# Nanobody swaps against a polymerase nucleotidyl transferase domain-containing protein

An aspartate projecting from a helix, with nonpolar side chains and arginines nearby, marked the binding site on the target, a polymerase nucleotidyl transferase domain-containing protein from Hyphomicrobiales. All structures and binding outcomes below were computed, and none was measured.

Target sequence: MSGSGRCSPEATTLAQRKRNEATRRTLAADAAVRALRDYARGHGGRYVVFGSYVTGAMRYDSDLDVLVDFPVELTPQAWRFAEDVCAGTAVPLDIHDARTATPAFCERVMSRGLLLP

Starting nanobody: QVQLQESGGGLVQAGGSLRLSCAASGIISRNANAAWYRQTPGKQRERIAIIRFTGLTFYVDSVKGRFTISRDDAKNTMYLQMNSLIPEDTAVYYCNLLEYGDDGVPEFWGRGTQVTVSS

Folding the sequences together gives this model.
């Protein structure tokens, strides 16, 4: 998209485009995480966000990493909600179900991640 | 280079309150996240609160509803308001600053401040 007829596209280097995209993904991920927190608060379960979002190292190609930890009867809706939110915020999603992930993986994610709500 | 200095720690009775401050020397990036950690003897340092540069906050379950992280960009200072303190909150509290960047994520730590909650 052209931002301005007077602003040159050649002023944006590859490094700048990567920084701009990393910033865009970070802001989009923040919006998604706010929505996930509100959903979990209202629907009796939790999400756990982990990975680069938590460490602060989100890159231009980073996904939002989410563990779904809801009661079994609520999991399908919570899973779909996370997919819908990330599609709407244009952030790629790497999503996991606490009930099917390995116990070692879940323990690491629960201990180091950001629990929502 | 950024240097962080915590203050506001001390001895307090259970049920009391403390407000920790973390003053930064130097310029903090607008994209920096701030966090508070605590450590008790014999345990690993635990992240208990984060405030992202967007204002979004997160807490561990053990402090939710009792602790509030905030920041004042005009003063280059981050805060942790600690209410309804219990003896289990006794620890050294550290502030942490993490900046976003393509080529690394510089991390800065304070020297820590002791909080002791008497029963």
């Amino acid at each position: 998209m052209s931002g301005s007829g007077r602003c040159s596209p050649e002023a944006t280097t590859l490094a700048q485009r990567k920084r701009n995209e990393a910033t865009r993904r970070t802001l989009a991920a923040d919006a998604a995480v706010r929505a996930l927190r509100d959903y979990a608060r209202g629907h009796g379960g939790r999400y756990v966000v982990f990975g680069s979002y938590v460490t602060g190292a989100m890159r231009y190609d980073s996904d939002l990493d989410v563990l779904v930890d809801f009661p079994v009867e609520l999991t399908p809706q919570a899973w779909r909600f996370a997919e819908d939110v990330c599609a709407g915020t244009a952030v790629p999603l790497d999503i996991h179900d606490a009930r099917t992930a390995t116990p070692a993986f879940c323990e690491r994610v629960m201990s180091r991640g950001l629990l929502l709500p | 280079q950024v240097q962080l200095q915590e203050s506001g720690g001390g001895l307090v009775q259970a049920g009391g309150s403390l407000r920790l401050s973390c003053a930064a020397s130097g310029i903090i990036s607008r994209n920096a996240n701030a966090a508070w950690y605590r450590q008790t003897p014999g345990k690993q340092r635990e992240r208990i609160a984060i405030i992202r540069f967007t204002g979004l906050t997160f807490y561990v379950d053990s402090v939710k509803g009792r602790f509030t992280i905030s920041r004042d960009d005009a003063k280059n200072t981050m805060y942790l308001q600690m209410n309804s303190l219990i003896p289990e909150d006794t620890a050294v509290y550290y502030c942490n600053l993490l900046e976003y960047g393509d080529d690394g994520v510089p991390e800065f730590w304070g020297r820590g401040t002791q909080v002791t909650v008497s029963s």

Residues are numbered sequentially along each chain, without an antibody numbering scheme. Initially, the binder's CDR2 loop lay against that aspartate, Asp30, and reached target Tyr53 and Leu114, while CDR3 met target Arg19 and the stretch from Thr55 to Ala57. Each variant was made from, and compared with, the parent sequence, meaning the best design up to that point.

## L98V/Y100S

In the binder's CDR3, Leu98 rested on target Thr55, and Tyr100 on target Thr26 and Gly56. L98V/Y100S made the nanobody a better predicted binder and became the parent sequence. Val98 now met target Gly56, and Ser100 met Ala57. Smaller side chains may have let the loop settle more comfortably, although neither swap was tested alone.

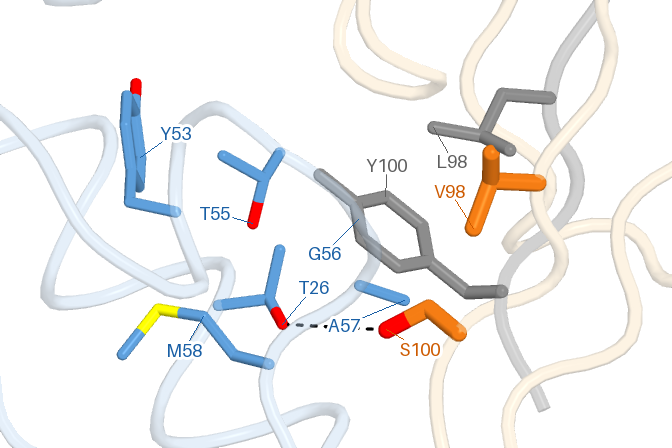
L98V/Y100S near target Thr26, Thr55, Gly56 and Ala57, with old side chains gray, new ones orange and target residues blue. These views use one predicted model apiece and draw its polar contacts as dashes; some don't hold up in repeat predictions, and the text doesn't count them.

## R52T

Binder Arg52, in CDR2, formed a salt bridge with target Asp30 and both packed against and hydrogen-bonded to target Tyr53. R52T rendered the binder far less sticky in the prediction, and no reliable complex emerged. In this background, short, neutral threonine apparently could not replace arginine's reach and charge.

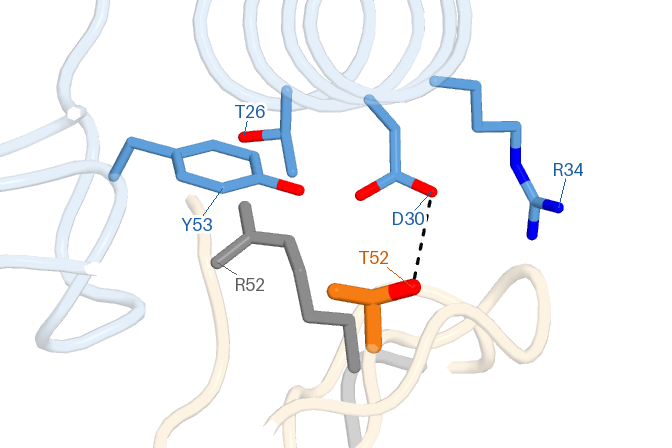
R52T beside target Asp30 and Tyr53.

## N31E/F58P

Binder Asn31, in CDR1, hydrogen-bonded to target Thr23, while Phe58, in CDR2, covered target Val33, Tyr53, Leu114 and Leu116. With N31E/F58P, predicted affinity fell sharply, and the binder could not be placed with confidence. Proline probably removed nonpolar cover and distorted the backbone, though the added charge may also have mattered.

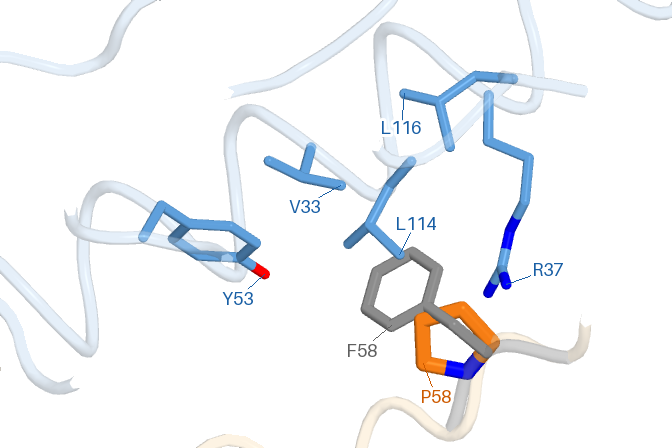
F58P, superposed on the parent pose, near target Val33, Tyr53, Leu114 and Leu116.

## R52S

R52S put serine in place of the binder arginine that linked target Asp30 and Tyr53. The variant looked like a large step backward in the model and had no dependable pose. As with threonine, a small hydroxyl side chain seemed insufficient with the rest of this parent unchanged.

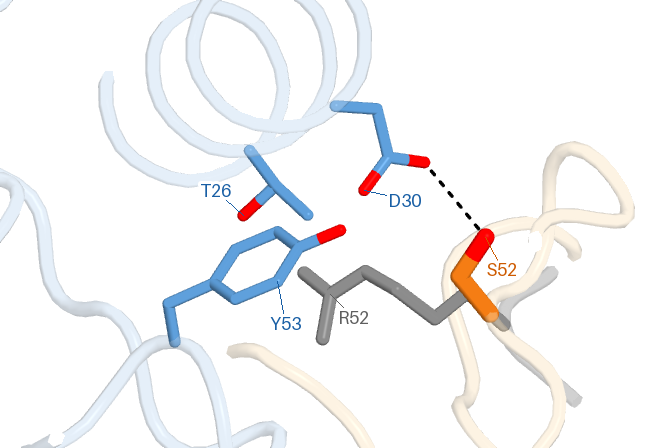
R52S beside target Asp30 and Tyr53.

## N33P/R52G/D103P

Binder Asn33 grazed target Gly56 and Ala57, Arg52 engaged target Asp30 and Tyr53, and Asp103 paired with target Arg59. N33P/R52G/D103P gave a much poorer predicted binder with no clear placement. Losing the Arg52 side chain may have been enough, but the prolines could also have reshaped CDR1 and CDR3.

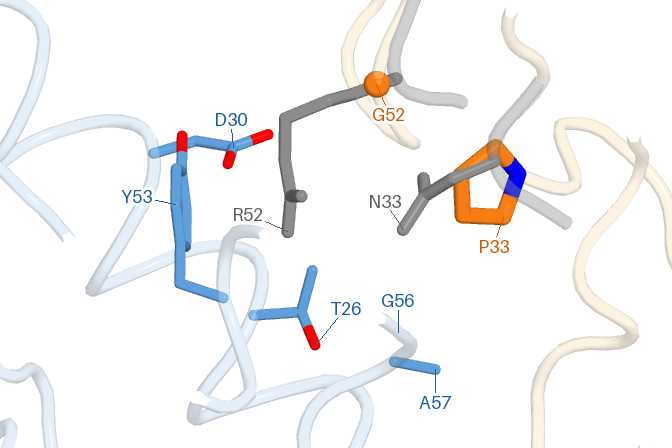
R52G and N33P, superposed on the parent pose, near target Asp30, Tyr53, Gly56 and Ala57.

## N31Q/R52K/V105I

Binder Asn31 bonded to target Thr23, Arg52 to Asp30 and Tyr53, and Val105 lay on target Ala57 and Arg59. N31Q/R52K/V105I left the binder less sticky in the model. Gln31 kept its bond and Lys52 still reached Tyr53, but the Asp30 salt bridge disappeared. Ile105 only brushed Ala57, and binder Ile50 left target Leu114. Retaining the positive charge thus did not preserve the contacts, although no one swap could be blamed.

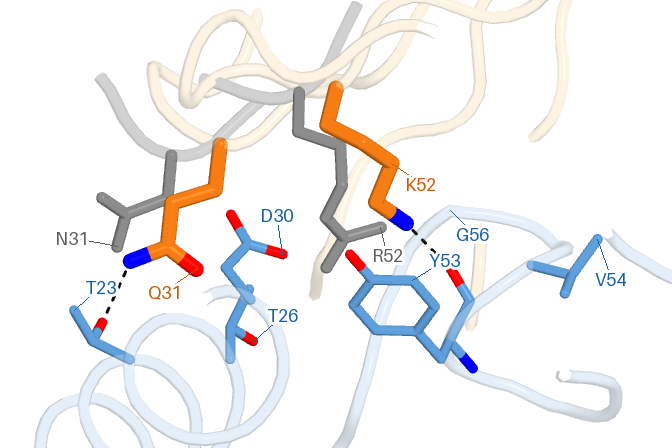
R52K and N31Q near target Thr23, Asp30 and Tyr53.

## N33Q/R52T/F58L

Binder Asn33 skimmed target Gly56 and Ala57, Arg52 held Asp30 and Tyr53, and Phe58 covered the patch around target Val33 and Leu114. Through N33Q/R52T/F58L, predicted affinity rose, and this variant became the parent sequence.

Gln33 hydrogen-bonded to the backbone of target Val54, Thr52 bonded to Asp30, and Leu58 packed against Val33 and Leu114. Binder Thr54 gained hydrogen bonds to target Arg34, and binder Arg47 gained packing on Val54 while losing its bond to Gly113. Since R52T alone had been strongly disfavored, its companions probably allowed a different seating that suited a short side chain.

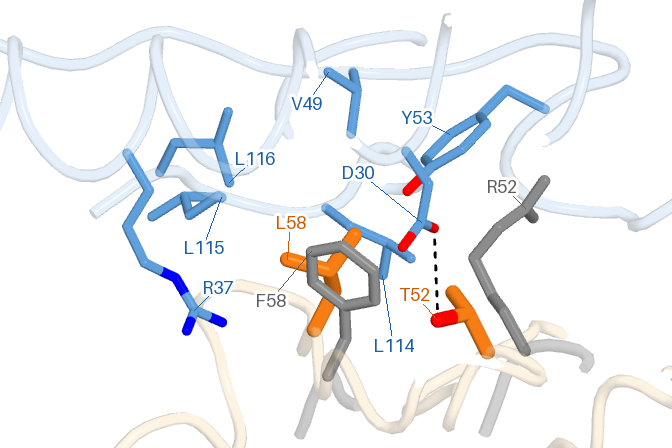
F58L and R52T near target Asp30, Tyr53, Leu114 and Leu116.

## T52R/V98L

Binder Thr52 bonded to target Asp30, and Val98 touched target Gly56. T52R/V98L, which restored both starting residues, looked like a major setback in the prediction. Yet Arg52 regained the Asp30 salt bridge and contact with Tyr53, and Leu98 reached Gly56 and Ala57. These contacts did not explain the decline.

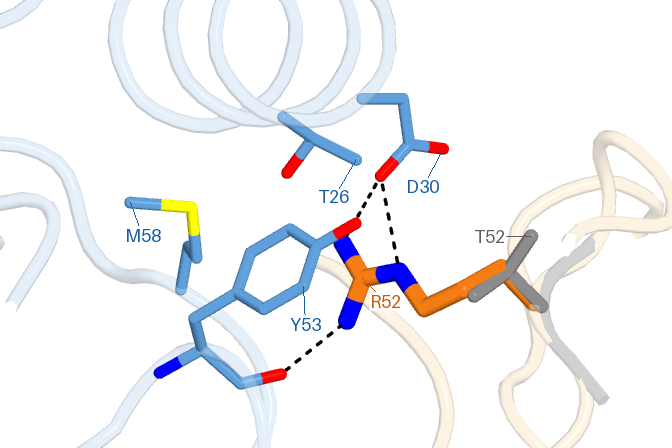
T52R near target Asp30 and Tyr53.

## T52I/V98L

T52I/V98L replaced the same binder residues, which contacted target Asp30 and Gly56. The result was a far poorer predicted binder without a trustworthy pose. Isoleucine branches like threonine but has no hydroxyl to offer Asp30. Leu98, shared with the preceding variant, may also have contributed.

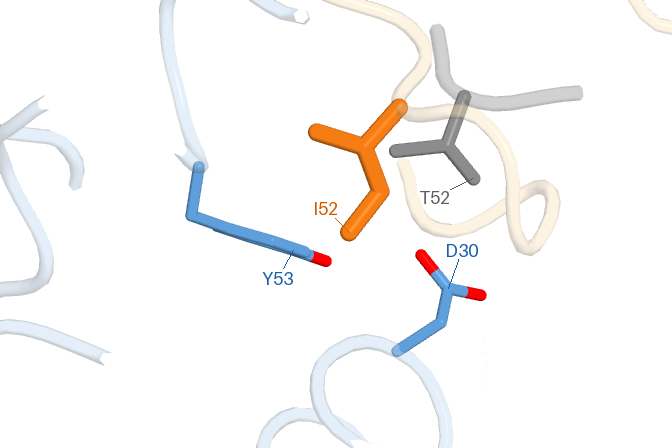
T52I, superposed on the parent pose, beside target Asp30 and Tyr53.

## F53L/P106D

Binder Phe53 leaned on target Leu27, whereas Pro106, in CDR3, made no consistent target contact. F53L/P106D rendered the binder stickier in the model and was carried forward. Leu53 only brushed target Thr26 and Leu27, and Asp106 remained clear of the target, so the contacts offered no evident reason for the gain.

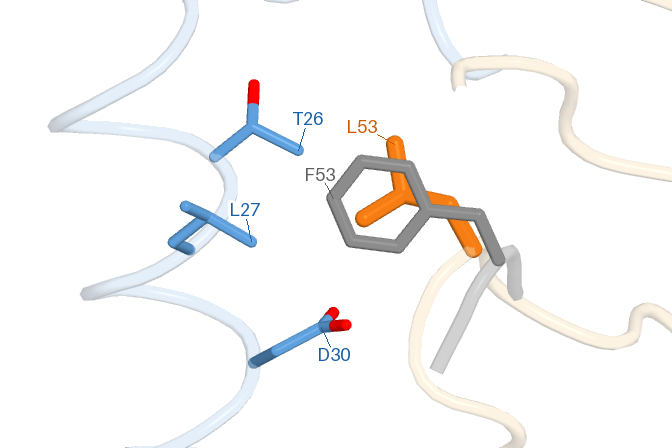
F53L near target Thr26, Leu27 and Asp30.

## A34M

Binder Ala34, in CDR1, had no persistent contact with the target. With A34M, predicted affinity increased, and the swap joined the parent sequence. Met34 made no steady contact either, but binder Leu53 now packed against target Leu27. The larger side chain may have supported CDR2 from within the nanobody.

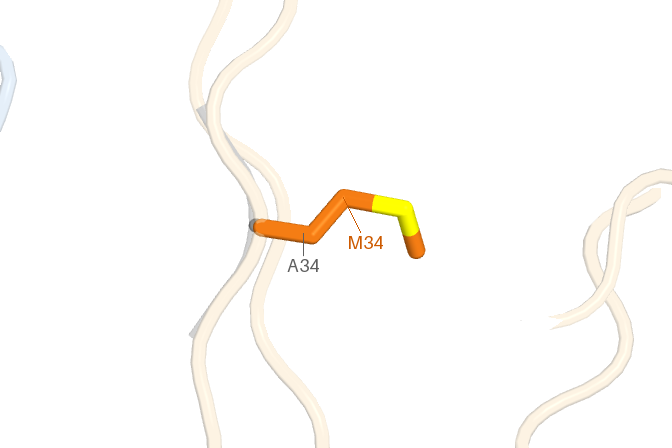
A34M, with no target residue near enough to be drawn.

## I50W/T54R/L56V

Binder Ile50 touched target Leu114, Thr54 bonded to target Asp30 and Arg34, and Leu56 lay across target Val33, Arg34 and Arg37. I50W/T54R/L56V looked much worse computationally and yielded no convincing complex. Possible causes included crowding by tryptophan, a positive charge beside Arg34, and valine's shorter reach.

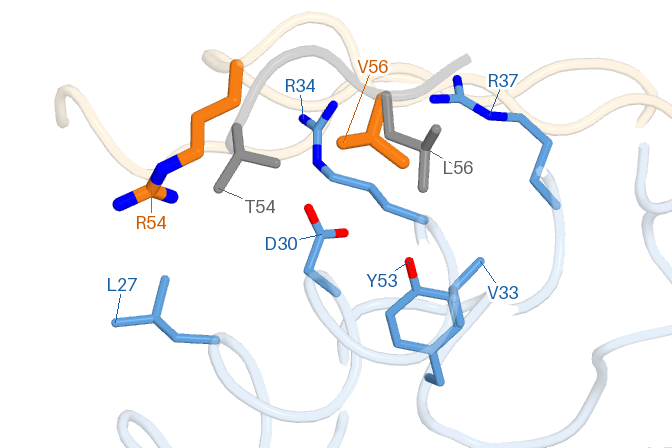
L56V and T54R, superposed on the parent pose, near target Asp30, Val33, Arg34 and Arg37.

## L58V

Binder Leu58 spanned target Val33 and Leu114. L58V made the nanobody a much weaker predicted binder. Val58 retained Leu114 but lost Val33. Despite new hydrogen bonds to target Thr23 and Arg37, binder Tyr59 and Asp61 lost contact with target Leu115, and Arg47 left Val54. Valine was probably too short to bridge the patch, letting the binder shift.

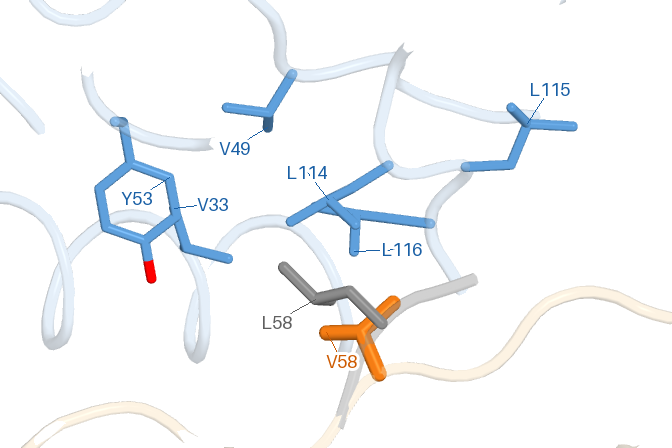
L58V near target Val33, Leu114, Leu115 and Leu116.

## L58F/Y59F/D102W

Binder Leu58 sat on target Val33 and Leu114, Tyr59 bonded backbone to backbone with target Leu115, and Asp102 grazed target Arg19. L58F/Y59F/D102W rendered the binder far less sticky in the prediction. Phe58 additionally reached target Arg37 and Leu116, and Trp102 lay on Ala15 and Arg19. However, Phe59 made no stable contact, and binder Asp61 and Lys64 left target Leu115 and Pro117. The added bulk may have pried this edge away.

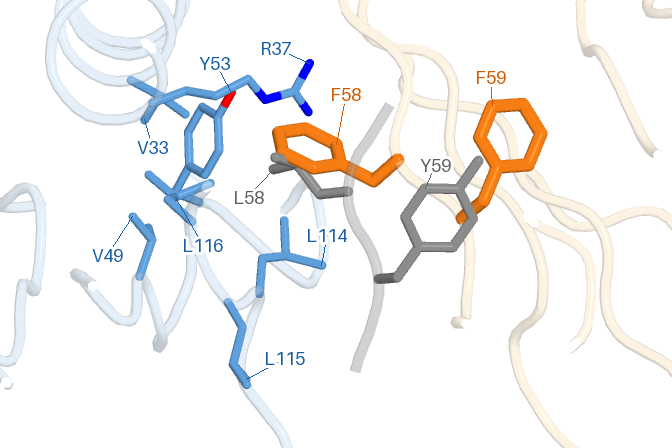
L58F and Y59F near target Val33, Arg37, Leu114, Leu115 and Leu116.

## I50L/T54S/D102N

Binder Ile50 met target Leu114, Thr54 engaged Asp30 and Arg34, and Asp102 lightly touched Arg19. With I50L/T54S/D102N, predicted affinity dropped steeply and the pose became uncertain. Serine kept the hydroxyl but lacked threonine's methyl group, which may have helped it fit against Asp30. The other conservative swaps could not be ruled out.

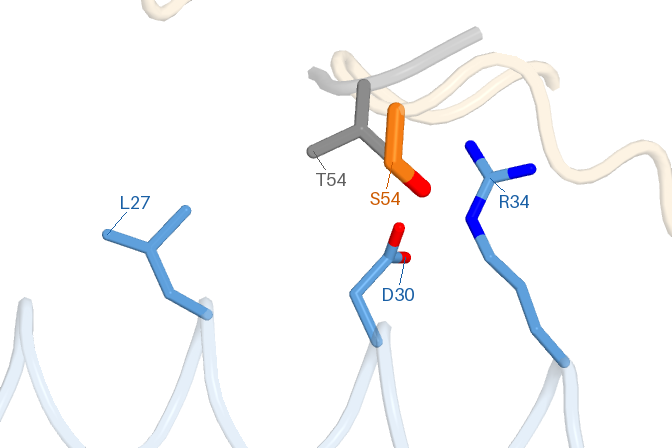
T54S, superposed on the parent pose, near target Leu27, Asp30 and Arg34.

## T54L/G55N

Binder Thr54 hydrogen-bonded to target Asp30 and Arg34, and neighboring Gly55 skimmed Arg34. T54L/G55N looked like a large step backward in the model, with no credible pose. Leucine's side chain cannot form hydrogen bonds, and replacing glycine may have strained the CDR2 turn.

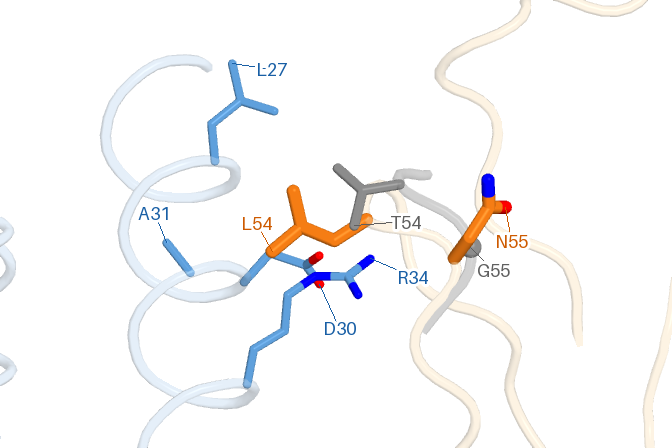
T54L/G55N, superposed on the parent pose, near target Asp30 and Arg34.

## T54K/G55Q

T54K/G55Q placed longer polar side chains at the same binder positions, facing target Asp30 and Arg34. It gave a far poorer predicted binder that lacked a reliable placement. Lysine could in principle pair with Asp30, but was probably too long and unwelcome beside Arg34. Glutamine's share was unresolved.

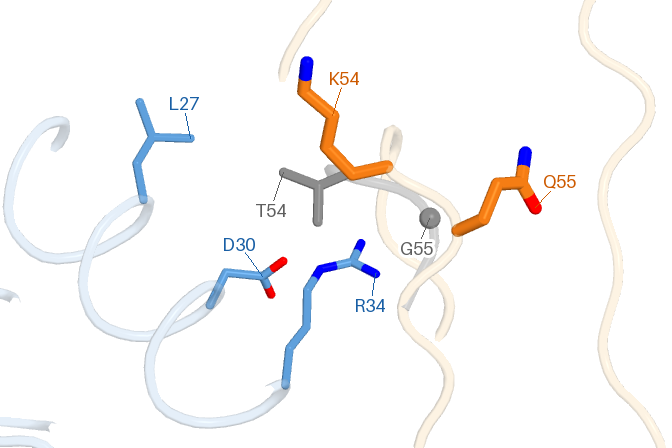
T54K/G55Q, superposed on the parent pose, near target Asp30 and Arg34.

## I50R/G55N/V105A

Binder Ile50 packed against target Leu114, Gly55 grazed Arg34, and Val105 rested on Ala57. I50R/G55N/V105A left the binder less sticky in the model. Asn55 and Ala105 kept their predecessors' contacts. Arg50 retained Leu114 and bonded to the backbone of target Tyr53 and Val54, but binder Gln33 lost its bond to Val54. Arginine may have displaced the glutamine while partly burying a charge.

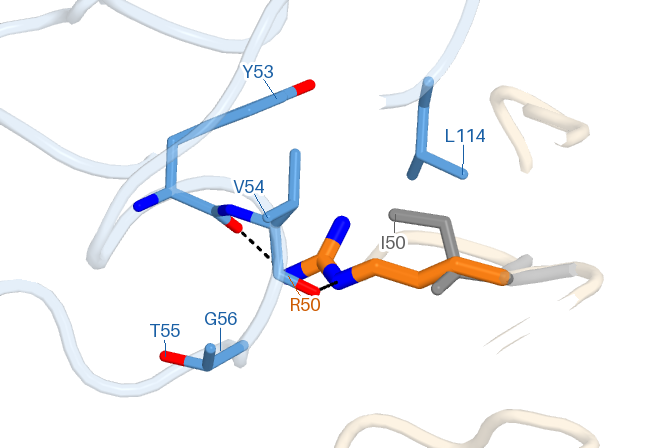
I50R near target Tyr53, Val54 and Leu114.

## T52I/L56I/Y59W

Binder Thr52 bonded to target Asp30, Leu56 lay on Val33, Arg34 and Arg37, and Tyr59 paired with the backbone of target Leu115. Through T52I/L56I/Y59W, predicted affinity fell sharply, and no dependable complex was found. Isoleucine again removed the hydroxyl facing Asp30, though the altered shapes at 56 and 59 may have added to the loss.

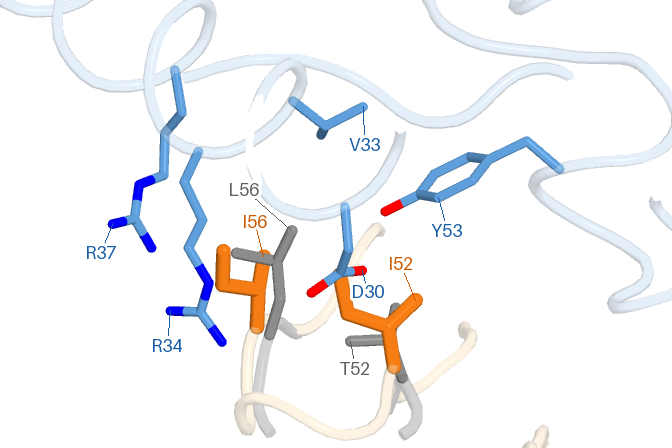
L56I and T52I, superposed on the parent pose, near target Asp30, Val33, Arg34 and Arg37.

## What the predictions favored

The best design carried N33Q/A34M/R52T/F53L/F58L/L98V/Y100S/P106D. It was predicted to bind far better than the starting nanobody, with a confidently modelled interface.

Final sequence: QVQLQESGGGLVQAGGSLRLSCAASGIISRNAQMAWYRQTPGKQRERIAIITLTGLTLYVDSVKGRFTISRDDAKNTMYLQMNSLIPEDTAVYYCNLVESGDDGVDEFWGRGTQVTVSS

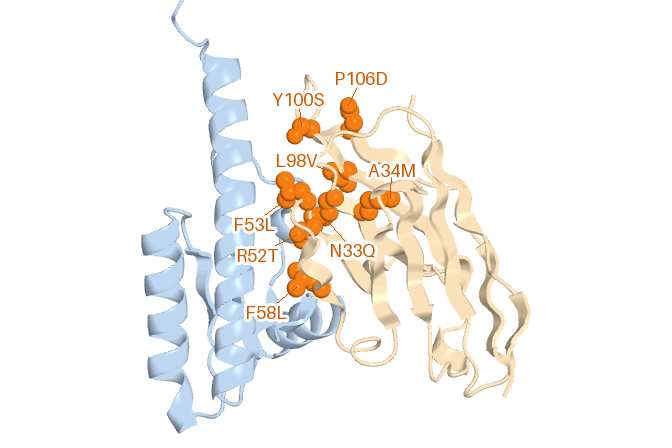
The final complex, with the target pale blue, the binder pale orange and the side chains changed from the start as orange spheres.

The predictions favored a CDR2-centered interface with compact hydroxyl side chains, binder Thr52 and Thr54, bonding to target Asp30, and with Thr54 also engaging Arg34. Threonine at 52 was favored only when it arrived with Gln33, which bonded to the target's Val54 backbone, and Leu58.

Around this polar center, medium-sized aliphatic residues suited the target: binder Ile50 on Leu114, Leu53 on Leu27, Leu56 along Val33, Arg34 and Arg37, and Leu58 bridging Val33 and Leu114. Binder Tyr59, Asp61 and Lys64 held the edge at target Leu115, Arg46 and Pro117, respectively, while binder Arg47 met Val54 and Arg112. The binder's valines at 98 and 105 fitted against target Gly56 and Ala57, and Met34 appeared to help indirectly.

The predictions argued against shortening Leu58 to valine. They also disfavored every variant that replaced Thr54 or Ile50, put isoleucine at 52 or introduced proline, although those swaps were tested only in combination. Extra salt bridges or aromatic packing did not by themselves raise predicted affinity, and the models favored keeping both the Asp30 hydrogen bonds and the Leu115 edge intact.